# Shaping a nanobody against a FeoA domain

The target is a FeoA domain-containing protein from Simiduia.

Target sequence: MTLDQLKIRQTARVVAINSNSQVLQSQCAQLGIAPGAPIEVMHKALGRGPMQAKVQGALYAIRPEDAANIEVALA

Starting nanobody, numbered sequentially along the chain: QVQLQESGGGLVQAGGSLRLSCAASGSTISNYDAGWYRQAPGKQRELVAAIETDGGADYANSVKGRFTISRDNAANTVYLQMNSLKPEDTAVYYCNVGRFIGIFQLEEYWGQGTQVTVSS

Every structure and outcome here is a computer prediction, not a laboratory measurement.

## CDR2 and the target's Arg48 loop

Q: Is binding better with tyrosine in place of the binder's Glu52?

A: Yes, it is predicted to be far better, and this variant becomes the best design so far. Glutamate forms a salt bridge with the target's Arg48 and a hydrogen bond to its backbone. Tyrosine gives up the charge pairing but still lies against Arg48, bonding to the backbone of both Arg48 and Leu46. That wider reach may seat the binder better, since its Phe104 also gains a backbone hydrogen bond with target Ala61.

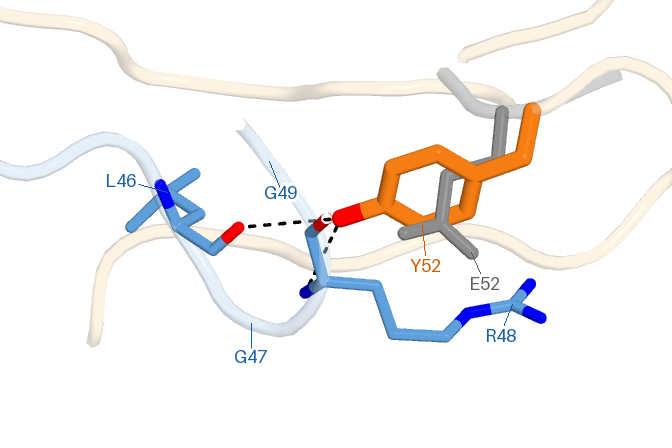
Tyrosine (orange) in place of Glu52 (gray), with target residues Leu46 to Gly49 in blue. In every panel, a dashed line is a polar contact in that particular model; a bond that most other predictions lack is treated as absent in the text.

## CDR3 and the hydrophobic surface

Q: Do tyrosine in place of Phe100 and tryptophan in place of Leu106 damage the nanobody's binding?

A: They do, and predicted binding suffers badly. Binder Phe100 touches the target's Pro50, Ala61, Ile62 and Arg63, while binder Leu106 rests on Ala61. Tyrosine keeps only Pro50 and Arg63, and tryptophan shifts to Pro50. Both lose the strand carrying Ala61, so either could be responsible.

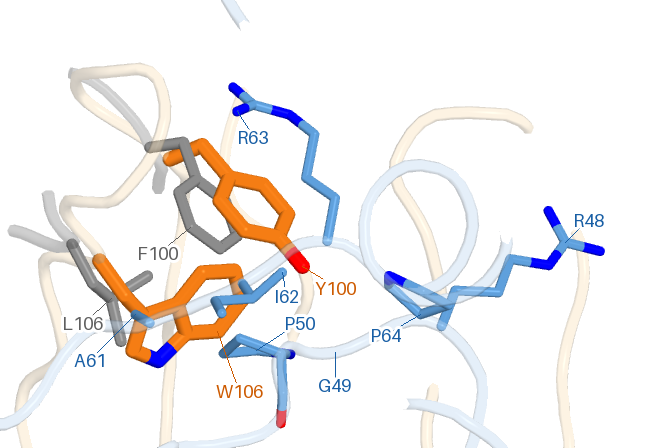
Tyrosine in place of Phe100 and tryptophan in place of Leu106, near target Pro50, Ala61 and Arg63.

Q: Is tyrosine in place of the binder's Phe104 worth it?

A: Probably not. Binding is predicted to fall sharply, and no reliable bound arrangement emerges. Phenylalanine sits in a largely hydrophobic pocket formed by target Leu24, Gln27, Cys28, Leu31, Ile33, Tyr60 and Ile62, where an added hydroxyl may be costly to bury.

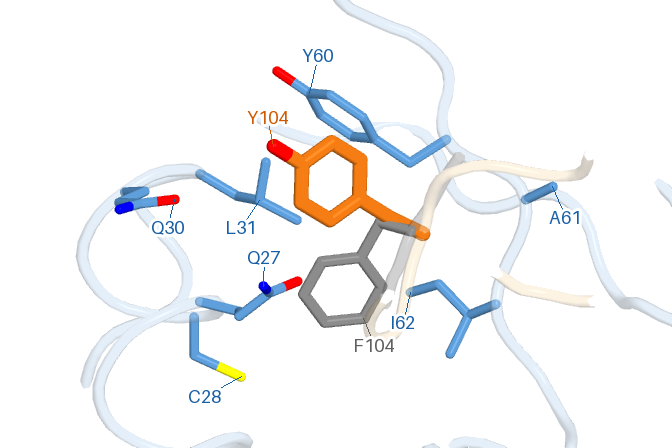
Tyrosine in place of Phe104, near target Gln27, Cys28, Leu31 and Ile62.

Q: Does binding improve with alanine in place of the binder's Leu106?

A: No, it is predicted to be much worse, with the binder's placement uncertain. Leucine covers the target's Ala61, and a lone methyl group is probably too short to do the same.

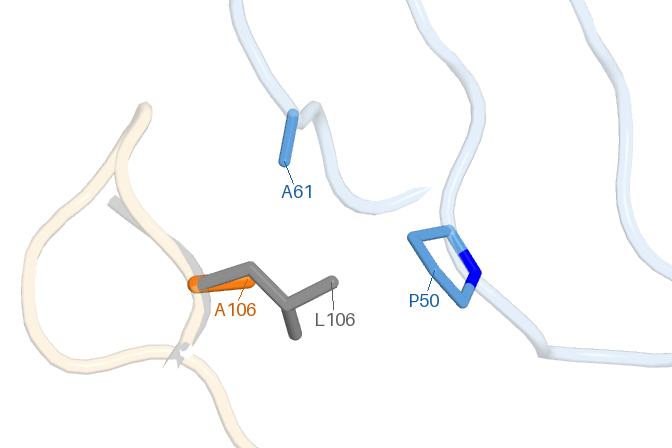
Alanine in place of Leu106, beside target Pro50 and Ala61.

Q: Does methionine in place of the binder's Phe104 harm binding?

A: It does, severely, in the prediction. Methionine retains much of the pocket but loses target Leu24 and Cys28, along with the backbone bond to Ala61. A slim, flexible chain seems a poor substitute for a broad ring, even though both are hydrophobic.

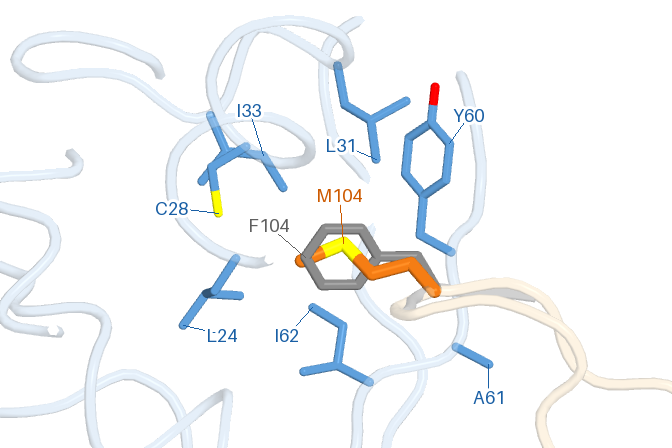
Methionine in place of Phe104, among target Leu24, Cys28, Leu31 and Ile62.

Q: Is it worth giving the binder threonine in place of Asn31 and valine in place of Phe104?

A: Probably not. A large loss of binding is expected, and the complex takes no dependable shape. The binder's Asn31, in CDR1, has no lasting contact with the target. Valine underfilling the pocket is therefore the likelier cause, though neither swap is tested alone.

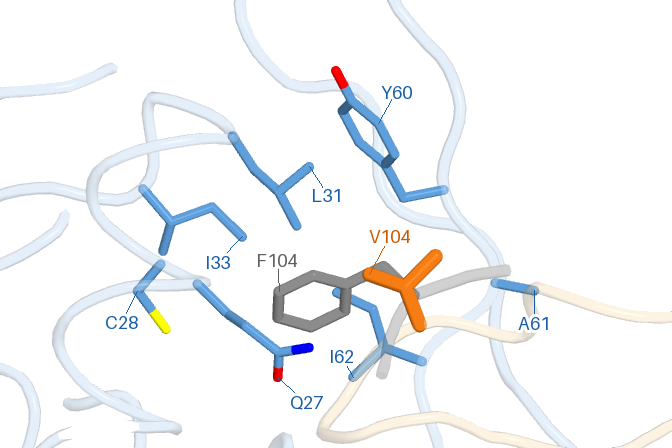
Valine in place of Phe104, near target Cys28, Leu31, Ile33 and Ile62.

## The target loop from Leu46 to Pro50

Q: Is binding better with leucine in place of the binder's Tyr52?

A: No, it is computed to be far worse. Leucine still touches target Arg48, but its side chain cannot hydrogen bond to the loop's backbone. The bond between binder Phe104 and target Ala61 also disappears. A new bond from binder Asp58 to target Gly47 apparently fails to compensate.

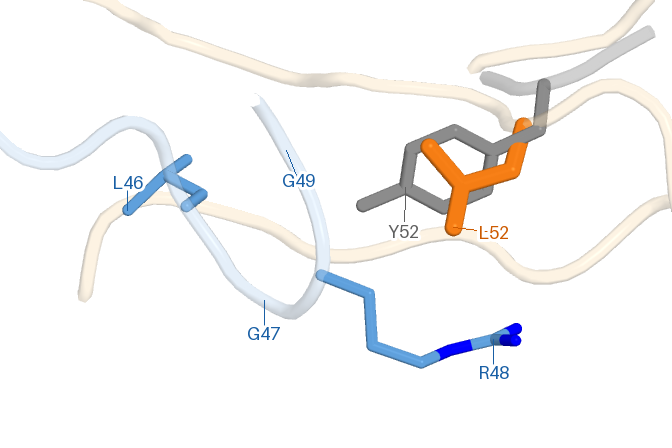
Leucine in place of Tyr52, alongside target Leu46 to Gly49.

Q: Does phenylalanine in place of the binder's Leu106 damage binding?

A: It does, and predicted binding drops. The ring leaves target Ala61 for Pro50, while binder Leu47 loses target Ala45 and binder Tyr52 loses its bond to target Leu46. The same changes appear in the earlier variant containing Trp106, suggesting that a bulky ring here nudges the binder out of position.

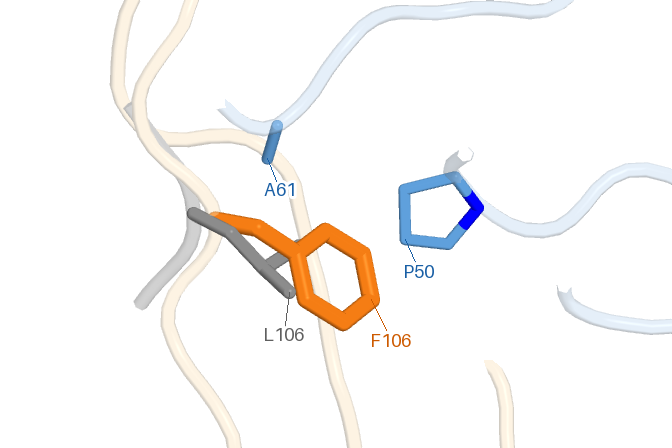
Phenylalanine in place of Leu106, beside target Pro50 and Ala61.

## The pocket between helix and strand, and its rim

Q: How about tryptophan in place of the binder's Phe104: is it worth it?

A: Probably, yes. A gain in binding is predicted, and Trp104 joins Tyr52 in the best design so far. Tryptophan gives up target Leu24 and the backbone bond to Ala61, but keeps the rest of the pocket and reaches Leu3 and Ile70. Next door, binder Ile103 gains a backbone hydrogen bond to target Gln27 and touches Ile62 and Asp66. The larger ring system probably fills the pocket more completely.

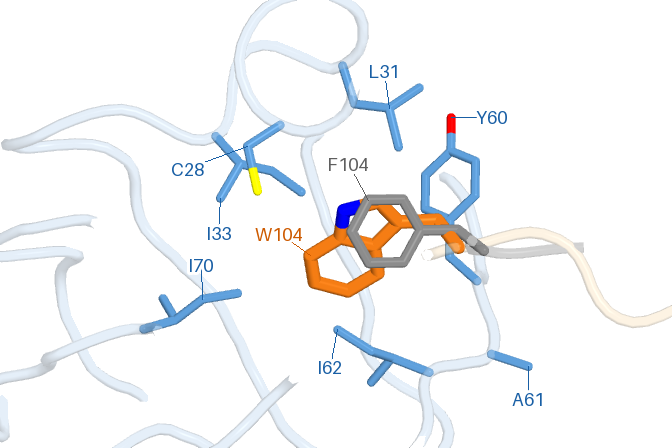
Tryptophan in place of Phe104, among target Cys28, Leu31, Ile33, Ile62 and Ile70.

Q: Does the nanobody bind better with isoleucine in place of Trp104 and tryptophan in place of Leu106?

A: No, predicted binding is far worse, with no trustworthy fit to inspect. Isoleucine probably cannot span the pocket as Trp104 does, and a ring at 106 may again abandon target Ala61. Their effects cannot be separated here.

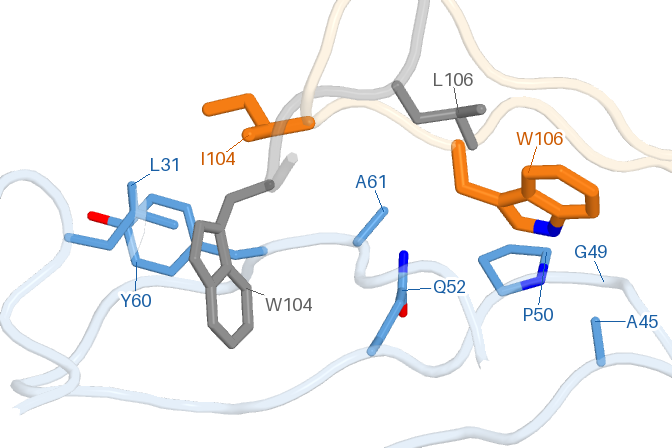
Isoleucine in place of Trp104 and tryptophan in place of Leu106, near target Leu31, Pro50 and Ala61.

Q: Does leucine in place of the binder's Phe100 hurt binding?

A: It does. Modelled binding falls steeply, and where the binder sits becomes unclear. Phenylalanine bridges target Pro50 and the stretch from Ala61 to Arg63, which may require a flat face that leucine lacks.

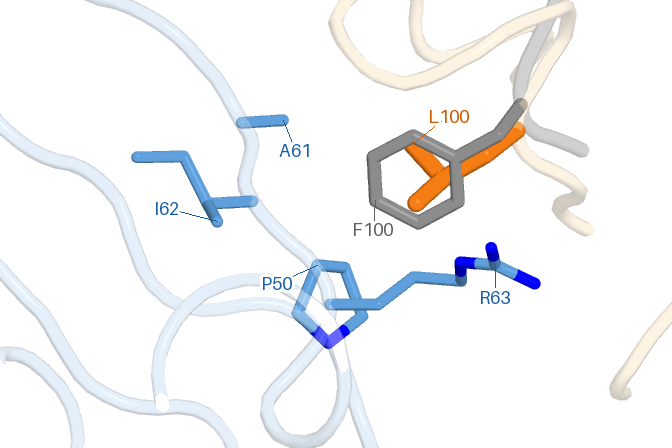
Leucine in place of Phe100, near target Pro50, Ala61, Ile62 and Arg63.

Q: Is proline in place of the binder's Ile103 a worthwhile swap?

A: Probably not, as binding is predicted to fall. Proline keeps target Val23, Leu24 and Asp66 but loses Gln27 and Ile62. It gains a backbone bond with Arg63, and the bond to Gln27 passes to binder Trp104. Proline's constrained backbone may reshape the tip of CDR3 unfavorably.

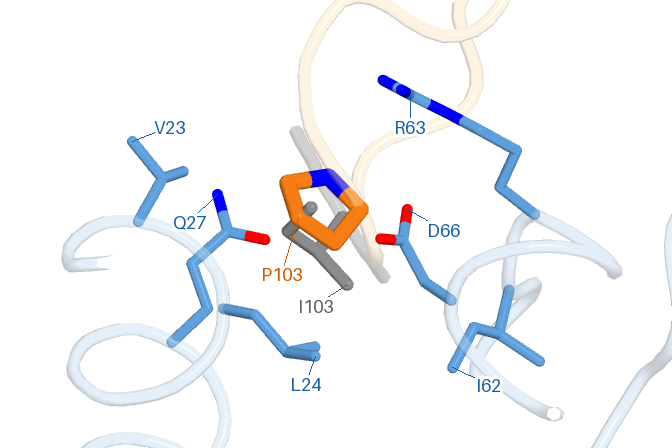
Proline in place of Ile103, near target Val23, Leu24, Gln27 and Arg63.

## Across the target, from Arg48 to Asp66

Q: Is binding stronger with asparagine in place of the binder's Asp54?

A: No, it is predicted to be much weaker. The salt bridge with target Arg48 becomes an ordinary hydrogen bond, and binder Trp104 loses touch with target Leu3. Because aspartate and asparagine are nearly the same size, the negative charge is probably what matters.

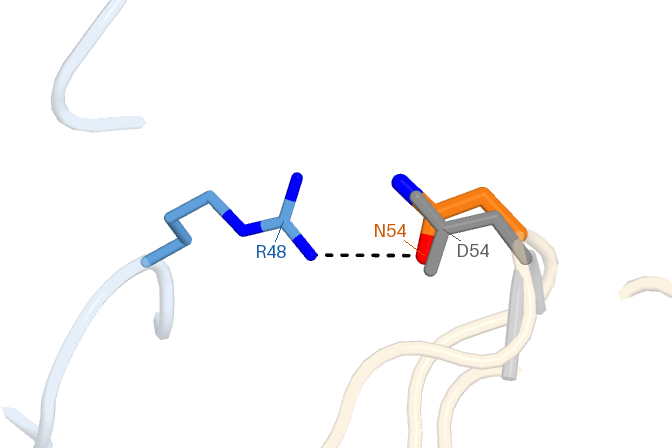
Asparagine in place of Asp54, beside target Arg48.

Q: Do tryptophan in place of Phe100 and tyrosine in place of Trp104 weaken the nanobody's binding?

A: They do, greatly, in the prediction, and no convincing complex forms. Tryptophan may be too bulky for the spot that phenylalanine occupies beside target Pro50 and Ala61. Tyrosine at 104 has already fared badly alone, perhaps because it brings a hydroxyl into the hydrophobic pocket, so this pair says little about position 100.

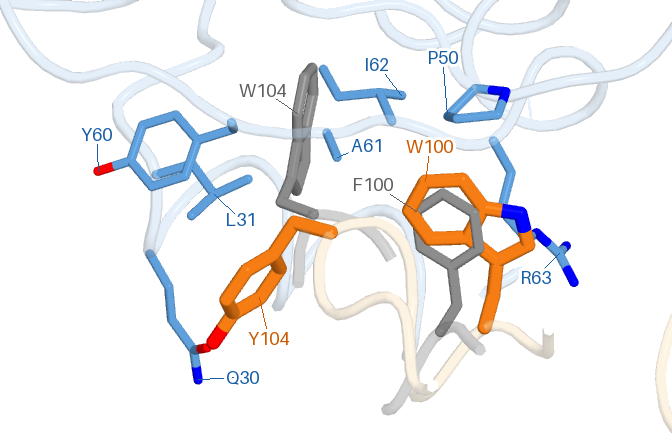
Tryptophan in place of Phe100 and tyrosine in place of Trp104, near target Leu31, Pro50 and Tyr60 to Arg63.

Q: Is histidine in place of the binder's Ile103 worth having?

A: Probably not, as a large loss of binding is predicted. Histidine keeps most of isoleucine's neighbors and adds a hydrogen bond to target Asp66. However, it loses target Ile62, and binder Trp104 no longer reaches target Leu3. The new polar contact seems to be worth less than the hydrophobic fit it replaces.

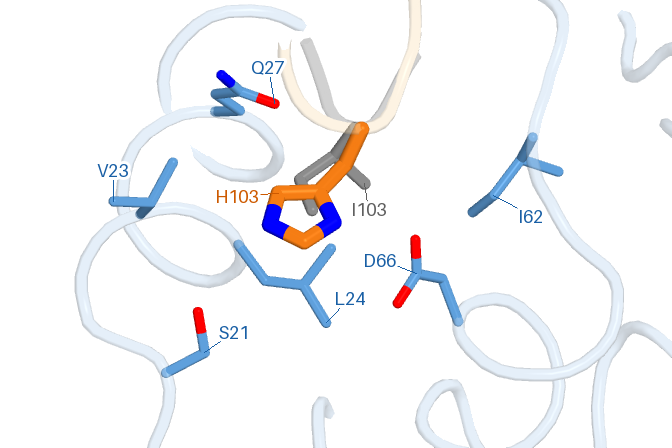
Histidine in place of Ile103, near target Val23, Leu24, Gln27, Ile62 and Asp66.

Q: Does the nanobody bind better with arginine in place of Tyr52 and phenylalanine in place of Trp104?

A: No, it is expected to bind far worse. Arginine loses tyrosine's bonds to the backbone of target Leu46 and Arg48, and sets its own positive charge beside that of Arg48. Phenylalanine regains target Leu24 but gives up Leu3 and Ile70. Charge repulsion and a less completely filled pocket probably both contribute.

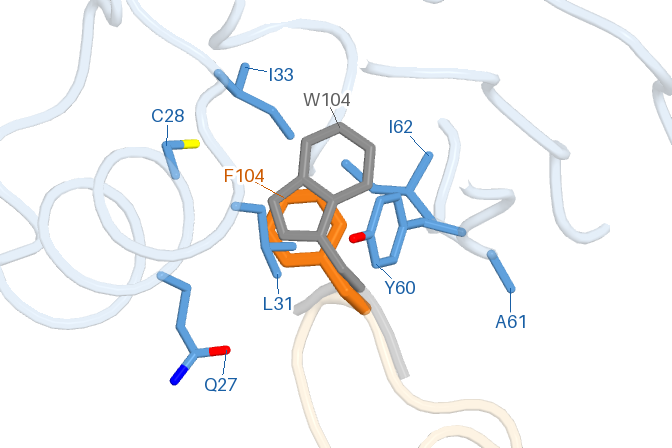
Phenylalanine in place of Trp104, among target Gln27, Cys28, Leu31, Ile33 and Ile62.

Q: Do tyrosine in place of Phe100 and tyrosine in place of Ile103 harm the nanobody's binding?

A: They do. Computed binding drops sharply, and the structure is too uncertain to show new contacts. Both original side chains touch target Ile62, and larger, more polar replacements may fit poorly around it. Neither swap can be singled out.

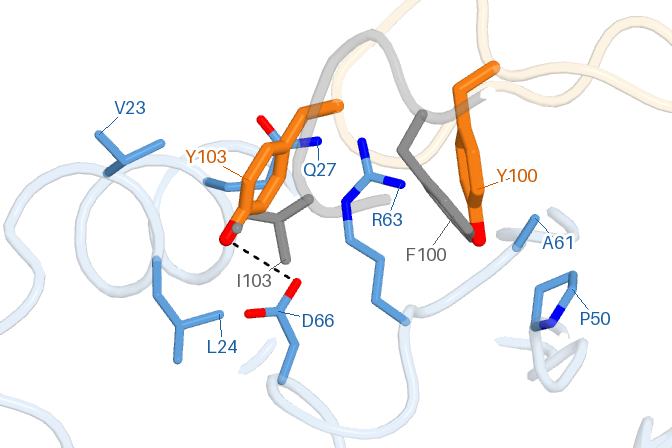
Tyrosine in place of both Phe100 and Ile103, near target Leu24, Gln27, Pro50, Ala61 and Arg63.

## The flanks of the pocket

Q: Is it worth giving the binder valine in place of Gly56 and arginine in place of Leu106?

A: Probably, yes. Binding is predicted to improve, and both swaps enter the best design so far. Binder position 56, in CDR2, only grazes target Arg48 with either residue. Arginine keeps leucine's contact with target Ala61 and adds Pro50, perhaps because a long, flexible chain can lie across both where the rings reach only Pro50. That makes it the more visible change, but without separate variants the credit stays with the pair.

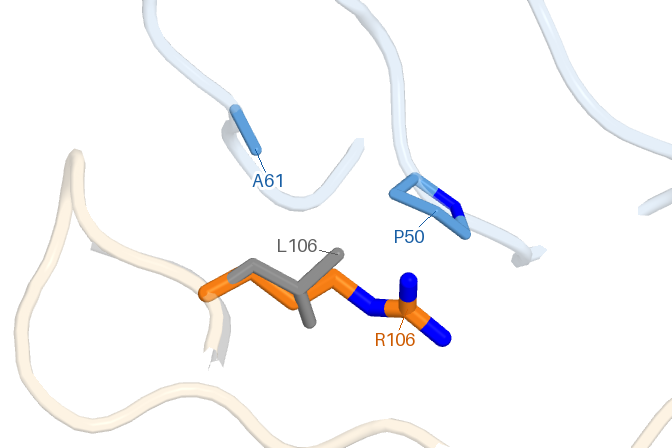
Arginine in place of Leu106, beside target Pro50 and Ala61.

Q: Is binding better with valine in place of the binder's Ile103?

A: Not better, but about the same in the prediction, so isoleucine stays. Valine loses target Val23 while keeping Leu24, Gln27, Ile62 and Asp66, along with the backbone hydrogen bond to Gln27. The contact with Val23 seems to contribute little.

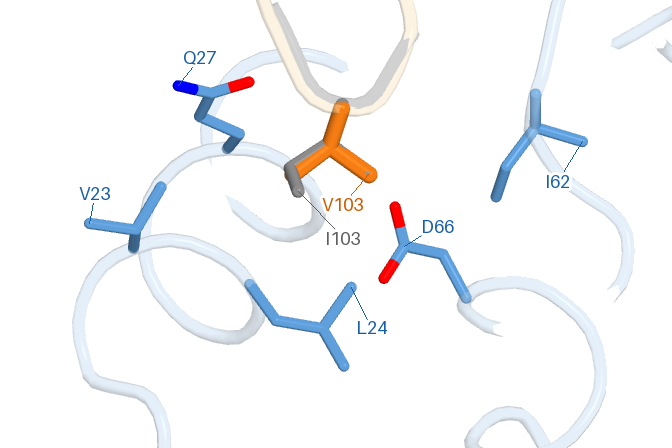
Valine in place of Ile103, near target Val23, Leu24, Gln27, Ile62 and Asp66.

## The whole interface

The best design overall carries tyrosine in place of Glu52, valine in place of Gly56, tryptophan in place of Phe104 and arginine in place of Leu106. It is predicted to bind far better than the starting nanobody, and its interface is modelled with confidence.

Final sequence: QVQLQESGGGLVQAGGSLRLSCAASGSTISNYDAGWYRQAPGKQRELVAAIYTDGVADYANSVKGRFTISRDNAANTVYLQMNSLKPEDTAVYYCNVGRFIGIWQREEYWGQGTQVTVSS

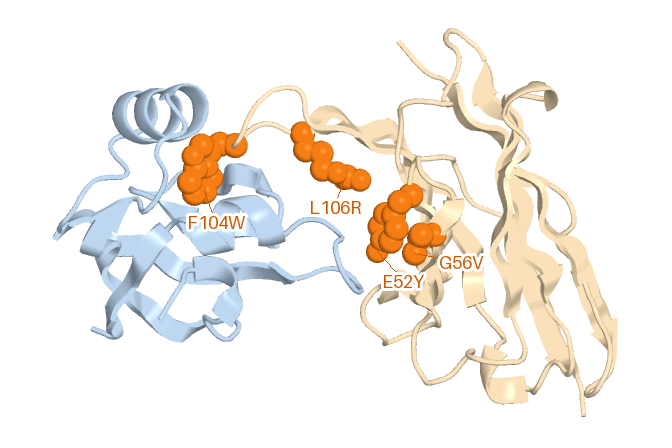
The final complex, with the target in pale blue, the binder in pale orange and the side chains that differ from the start as orange spheres.

## What this target wants from a binder

The predictions favor a large, mostly nonpolar aromatic side chain at binder position 104, filling the pocket around target Cys28, Leu31, Ile33 and Ile62. Tryptophan does best, and in the final design its backbone also bonds to target Ala61. Phenylalanine comes next, while tyrosine and every variant without a ring there fare much worse.

Around the pocket, they favor phenylalanine at binder position 100 and a compact, branched hydrophobic residue at 103, either isoleucine or valine, that keeps contact with target Ile62. Proline and histidine at 103 are best avoided. Binder position 106 appears to need a side chain that reaches target Ala61, as leucine and arginine do, with arginine tested only alongside Val56. Alanine and aromatic rings do poorly there.

At the target's Arg48 loop, the predictions favor tyrosine at binder position 52 for its hydrogen bonds to the backbone and a negative charge at 54 for the salt bridge, with framework Leu47 resting on target Ala45 and Leu46. They argue against removing those hydrogen bonds, neutralizing Asp54 or placing a positive charge at 52, next to the target's arginine.